The target is (4S)-4-hydroxy-5-phosphonooxypentane-2,3-dione isomerase from Propionibacteriales.

Target sequence: MITTVCNVHVTDNGIEAFRAASLANAEASRNEPGVTRFDLLQQVDDPTRFILYEEYVDEAATQAHKTTPHYLTWREAVAELMATPRVTYSFGDKL

Starting binder sequence: GEEAEIEGMSEEERVKFEIDLGKELAKEIGILAWIVLLMILKKNPNMSAEEVVEKFLKKFPMYAEYREKMKKGLERVKKALQ

Here is the predicted structure of the unmutated complex.
């Protein structure tokens, strides 16, 4: 199992577009055979900050995700919305 | 400017309004594709709807069957913003 946590900080005017794109990406990603969880979280006290919380069956599934049309389209849609580059941390099996 | 044309909307409100203008198209091509089209238009405000669509199709050729619908959706956005 691979869990990834992607930390996102969007521009003030990018909130709605990022949320819409990332909800659509999350819905499509949940249909991937190797994706067991794909959640968008918005920070309560700072609406410009989001987390993409993702779980995959293995490393190959994480690589397959990045080749999907919905991921590639999402990446293009949100490219100009990042206030800072997003940072992703990967984790092994839950303890 | 643009804010006067759209009732003095904030930038966030304008983005939401533009997304909603294409909601029916988004049911056919997906919201992600629609947002990419809007971002190309925003970055290139002097491009025609046709030019924006062709730029999009260079990167995402699988949407070619929607060329005319995408063009019409963008024409609605450009009209509403002017």
């Amino acid at each position: 199992m691979i869990t990834t946590v992607c930390n996102v900080h969007v521009t003030d005017n990018g909130i709605e577009a990022f949320r819409a794109a990332s909800l659509a990406n999350a819905e499509a990603s949940r249909n991937e055979p190797g994706v067991t969880r794909f959640d968008l979280l918005q920070q309560v006290d700072d609406p410009t900050r989001f987390i993409l919380y993702e779980e995959y069956v293995d490393e190959a599934a994480t690589q397959a995700h990045k080749t999907t049309p919905h991921y590639l389209t999402w990446r293009e849609a949100v490219a100009e919305l990042m206030a800072t580059p997003r940072v992703t941390y990967s984790f092994g099996d839950k303890l | 400017g643009e804010e006067a044309e759209i009732e003095g909307m904030s930038e966030e409100e304008r983005v939401k309004f533009e997304i909603d203008l294409g909601k029916e198209l988004a049911k056919e091509i997906g919201i992600l594709a629609w947002i990419v089209l809007l971002m190309i238009l925003k970055k290139n405000p002097n491009m025609s709807a046709e030019e924006v669509v062709e730029k999009f199709l260079k990167k995402f050729p699988m949407y070619a069957e929607y060329r005319e619908k995408m063009k019409k959706g963008l024409e609605r956005v450009k009209k509403a913003l002017q």

All structures and binding outcomes described here were computed, not measured.

## Design 1

Ile35Leu + Lys43Arg altered the binder's second helix, where Ile35 lay against target Ala20, Ala21 and Ala77, and Lys43 formed a salt bridge with target Glu80. The variant was predicted to be a worse binder than the running best, the starting sequence. No reliable pose emerged to show which substitution was responsible.

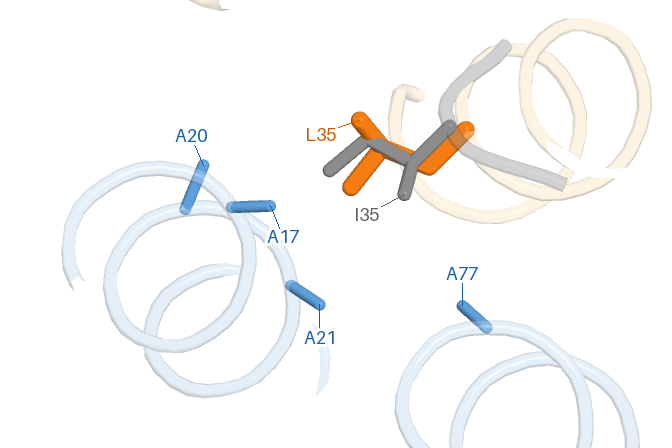
Ile35Leu, with the old side chain in gray, the new one in orange, and target Ala17, Ala20, Ala21 and Ala77 in blue. Dashes in these pictures mark polar contacts in a single prediction; some don't hold up in repeat predictions, and the text doesn't count them.

## Design 2

Ile31Val + Met39Arg changed the same helix: Ile31 rested on target Ala24, while Met39 grazed target Ala77 and Leu81. The binder bearing both was modelled as engaging the target less tightly than the running best. Its placement was uncertain, but a charge may be unwelcome beside those nonpolar residues.

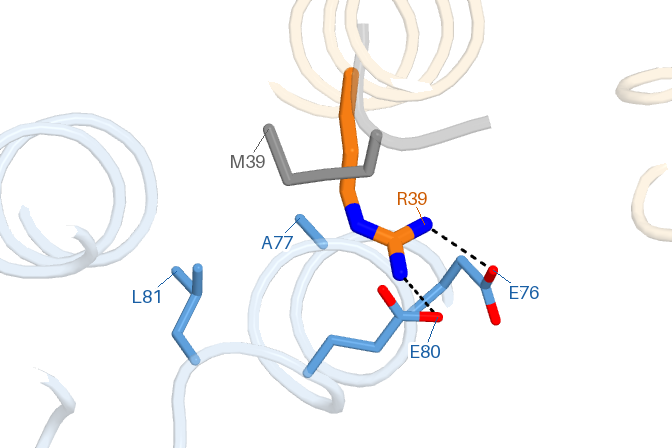
Met39Arg beside target Glu76, Ala77, Glu80 and Leu81.

## Design 3

Ile35His + Met39Leu replaced the isoleucine on the target's alanine patch and the methionine near target Leu81. Predicted binding strength was far lower than for the running best, with no dependable pose. Histidine's polar ring may suit alanine methyl groups poorly, though its effect was not isolated.

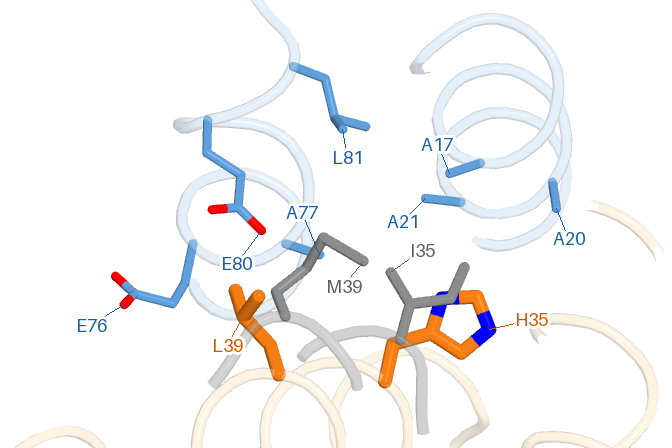
Ile35His + Met39Leu with target residues including Ala20, Ala21, Ala77 and Leu81.

## Design 4

In Glu12Thr + Val36Ile, the first-helix glutamate had touched target Ile15 and the like-charged Glu16, and the second-helix valine had met target Glu76 and Ala77. The variant was predicted to bind far worse and could not be placed reliably. Extra bulk at binder position 36 may have outweighed any relief of repulsion.

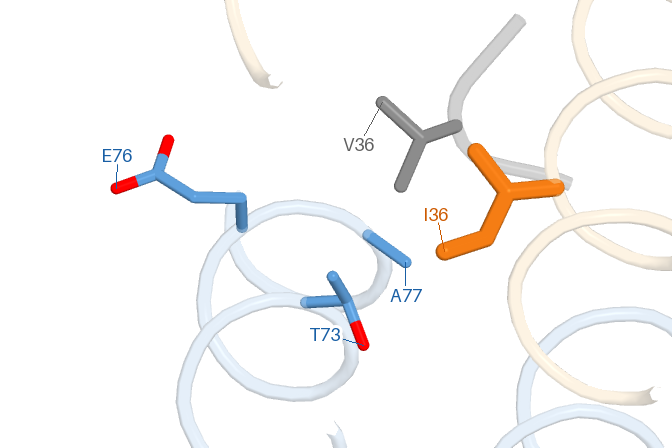
Val36Ile with target Thr73, Glu76 and Ala77.

## Design 5

Lys59Arg + Tyr63Ser replaced a third-helix lysine salt-bridged to target Glu76 and a loop tyrosine without persistent target contact. By the model's reckoning, this was a much weaker binder than the running best. The pose was unresolved. Since arginine keeps the charge, its different shape or the loss of the tyrosine ring may have mattered.

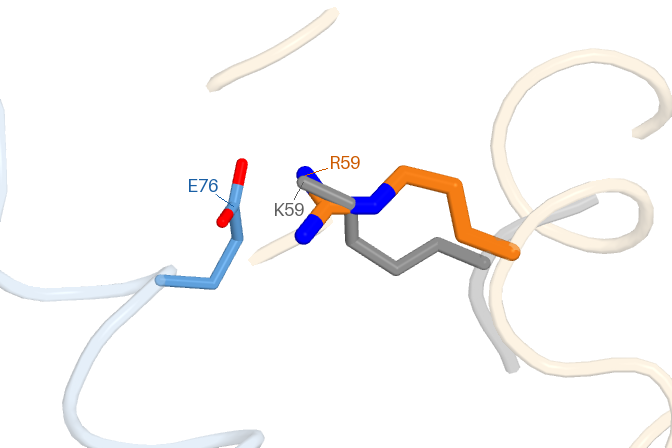
Lys59Arg, overlaid on the earlier pose, with target Glu76.

## Design 6

Glu11Ser + Ile19Tyr changed the first helix, where Glu11 leaned on target Asn13 and Ile19 brushed target Glu16, Ala17 and Ala20. The variant was computed to be a poorer binder than the running best. No trustworthy pose resulted, so crowding by the larger tyrosine is only a possibility.

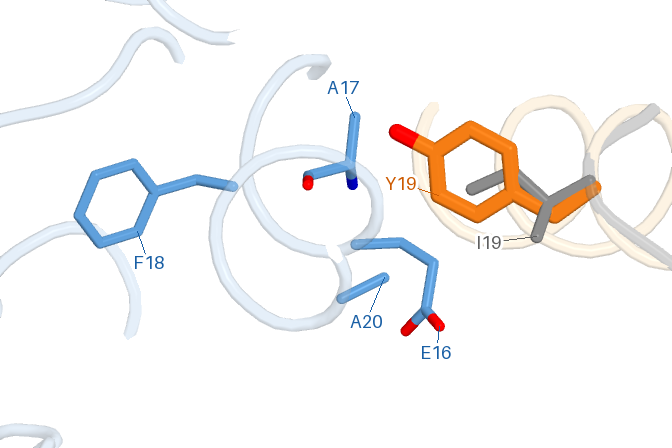
Ile19Tyr, overlaid on the earlier pose, with target Glu16, Ala17, Phe18 and Ala20.

## Design 7

Ile31Met + Met39Glu replaced the isoleucine on target Ala24 and the methionine skimming target Ala77 and Leu81. This binder was expected to engage the target far less tightly than the running best. Its position remained unsettled, but nearby target Glu80 could have repelled the new glutamate.

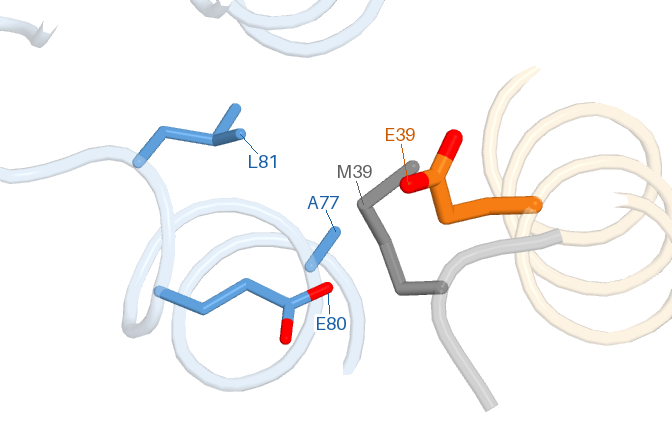
Met39Glu near target Ala77, Glu80 and Leu81.

## Design 8

Leu32Asn + Phe60Gln made two hydrophobic residues polar. Second-helix Leu32 had nestled among target Ala21, Ala24, Asn25, His70, Thr73 and Trp74, and loop residue Phe60 had covered target Thr73 and Glu76. Computed binding strength fell far below that of the running best, without a credible pose. Burying amides in place of hydrocarbon was probably costly at one or both sites.

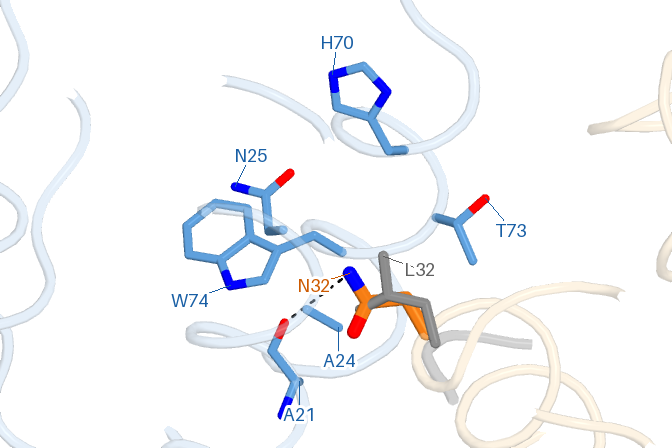
Leu32Asn among target Ala21, Ala24, Asn25, His70, Thr73 and Trp74.

## Design 9

Leu32Pro + Lys42Arg changed that same leucine and a second-helix lysine with no lasting target contact. The variant was predicted to bind far better and became the running best.

Pro32 kept target Ala21, Ala24, Thr73 and Trp74 but gave up Asn25 and His70, while Arg42 made no stable contact. Binder Ile31 gained target Ala20, binder Ala33 gained target Thr73, and binder Ile35 traded target Ala20 for Ala17. The close approach of like charges between binder Glu12 and target Glu16 disappeared. Proline, compact, nonpolar and often tolerated near a helix's start, may have let the helix seat better, although neither substitution was tested alone.

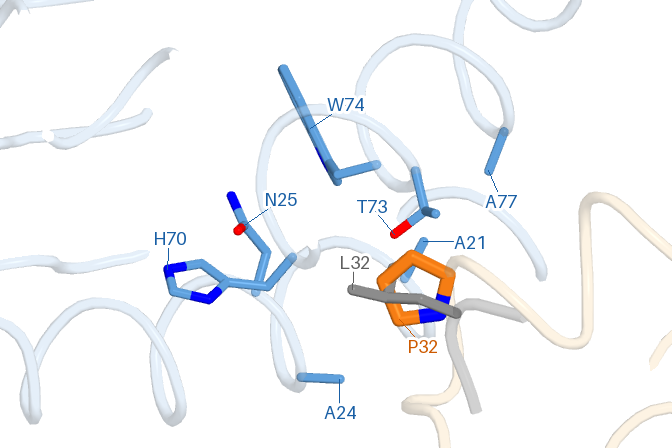
Leu32Pro among target Ala21, Ala24, Asn25, His70, Thr73, Trp74 and Ala77.

## Design 10

Glu7Ala + Trp34Met, added to the binder now carrying Pro32 and Arg42, changed a loop residue and a second-helix residue, neither in steady contact with the target. The model rated it a weaker binder than the running best. The new residues also stayed off the target, so contacts do not explain the loss.

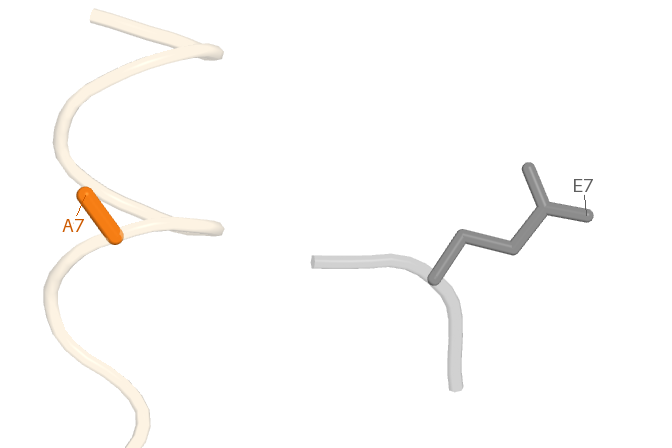
Glu7Ala, with the old binder overlaid on the new pose and no target residue close enough to draw.

## Design 11

Glu12Ala + Phe60Ala shortened a glutamate now just brushing target Asp12 and a phenylalanine lying across target Leu72, Thr73 and Glu76. The prediction was for a far worse binder than the running best, with no reliable placement. Loss of the ring's packing seems the likelier cause.

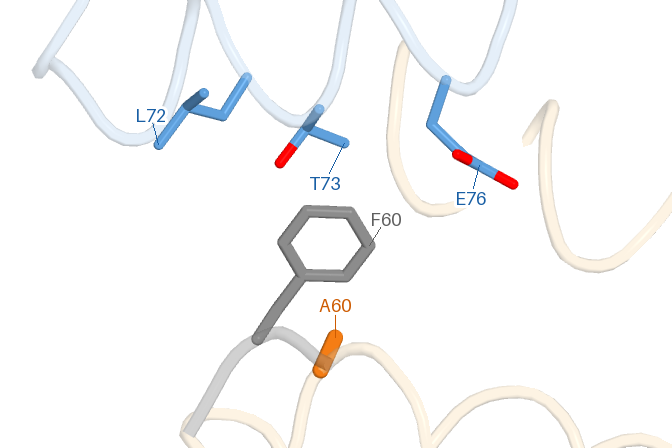
Phe60Ala with target Leu72, Thr73 and Glu76.

## Design 12

Lys16Arg + Lys43Arg exchanged a first-helix lysine touching target Glu16 and the lysine paired with target Glu80. In the model, this binder engaged the target about as tightly as the running best, and it was not kept. Arg16 added a salt bridge to target Glu16, and Arg43 preserved the existing one. Competition from water may have limited the new bridge's value.

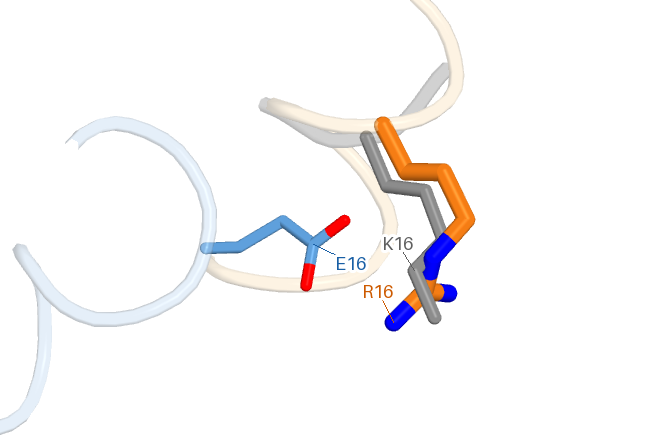
Lys16Arg beside target Glu16.

## Design 13

Ile31Val + Lys43Arg trimmed the isoleucine on target Ala20 and Ala24 and again replaced the partner of target Glu80. Predicted binding strength was roughly level with the running best, which stayed unchanged. Both new residues retained those contacts, suggesting that conservative substitutions were tolerated here.

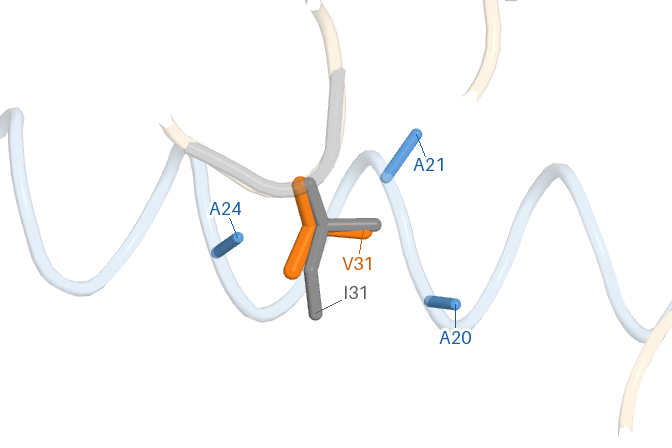
Ile31Val with target Ala20, Ala21 and Ala24.

## Design 14

Phe56Asn + Phe60Tyr changed a third-helix ring that grazed target Thr73 and the loop ring covering target Leu72, Thr73 and Glu76. The variant was computed to bind far worse, and its pose was uncertain. Phe56 may support the binder's fold, or the added hydroxyl may have fitted poorly.

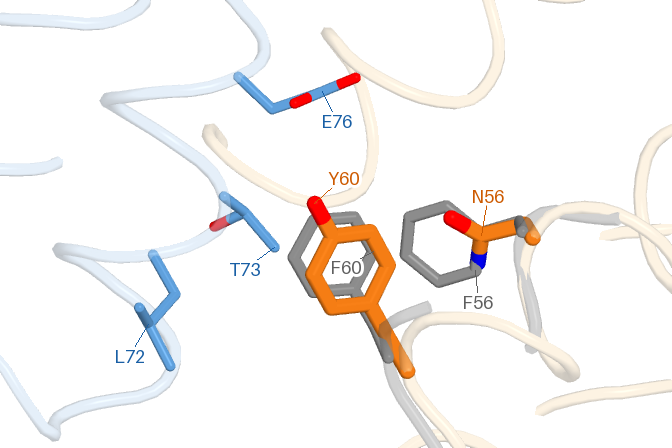
Phe56Asn + Phe60Tyr, overlaid on the earlier pose, with target Leu72, Thr73 and Glu76.

## Design 15

Glu12Tyr + Phe56Thr replaced residues in only glancing contact with target Asp12 and Thr73, respectively. By the model's estimate, the variant was much weaker than the running best. Tyr12 settled against target Glu16, Thr56 made no lasting contact, and binder Lys43 added packing against target Glu80. Binder Lys16 and Tyr63 lost their packing against target Glu16 and Pro69, respectively. A supporting role for Phe56 would fit this and design 14, though neither isolated it.

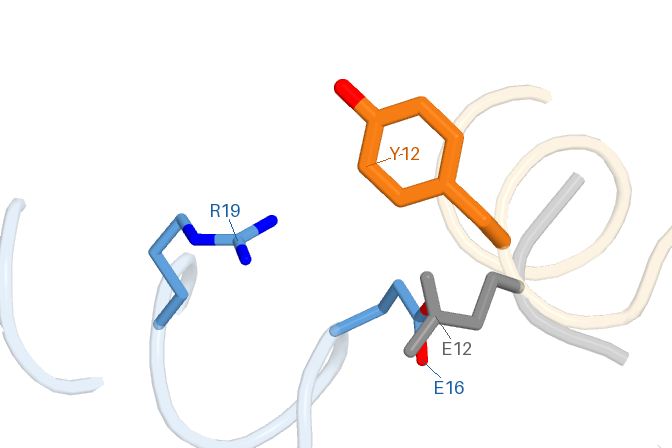
Glu12Tyr near target Glu16 and Arg19, with the old binder overlaid on the new pose.

## Design 16

Glu5Lys + Ile35Leu reversed a loop charge with no persistent target contact and reshaped the residue on target Ala17, Ala21 and Ala77. The variant was predicted to be a better binder than the running best and replaced it.

Lys5 made no steady contact, and Leu35 kept only target Ala21. Binder Met39 lost target Ala77, and binder Glu12 again approached the like-charged target Glu16. These contacts do not explain the gain. A less negative binder might suit this acidic surface, but Ile35Leu had also appeared in the weaker design 1, and its contribution remains unclear.

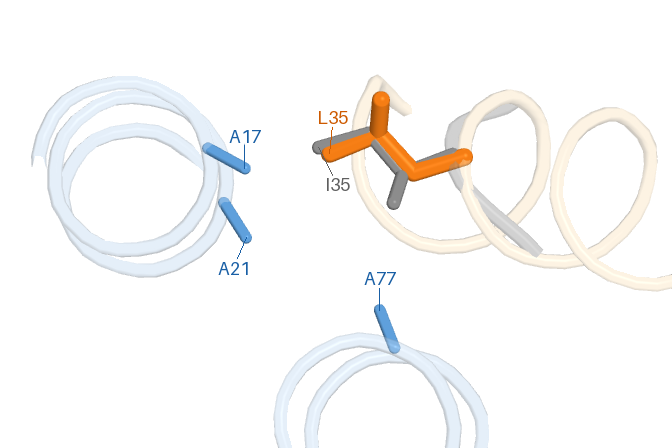
Ile35Leu with target Ala17, Ala21 and Ala77.

## What the predictions favor

The overall best was design 16, carrying Glu5Lys + Leu32Pro + Ile35Leu + Lys42Arg. It had a confidently modelled interface and was predicted to bind far better than the start.

Final binder sequence: GEEAKIEGMSEEERVKFEIDLGKELAKEIGIPAWLVLLMILRKNPNMSAEEVVEKFLKKFPMYAEYREKMKKGLERVKKALQ

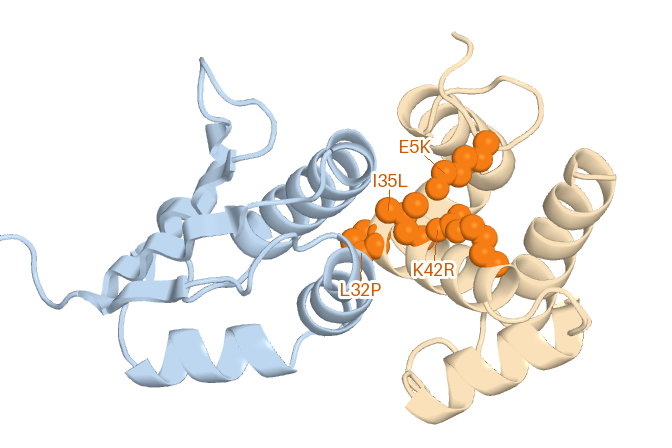
The final complex, with the target in pale blue, the binder in pale orange and the substituted side chains as orange spheres.

The predictions favor compact nonpolar side chains against the target's alanine-rich helices: proline at binder position 32, isoleucine or valine at 31, leucine or isoleucine at 35 depending on context, and valine at 36. They also favor keeping binder Phe60 over target Leu72, Thr73 and Glu76, binder Phe56 nearby, and binder Tyr63, which ended up hydrogen-bonded to the backbone of target Pro69. Target Glu76 and Glu80 are matched by positive charges, lysine at binder position 59 and lysine or arginine at 43.

Because substitutions came in pairs, the warnings are provisional. The predictions argue against polar residues at binder positions 32 and 35, either charge at 39, added bulk at 19 or 36, and replacing the phenylalanines at 56 and 60.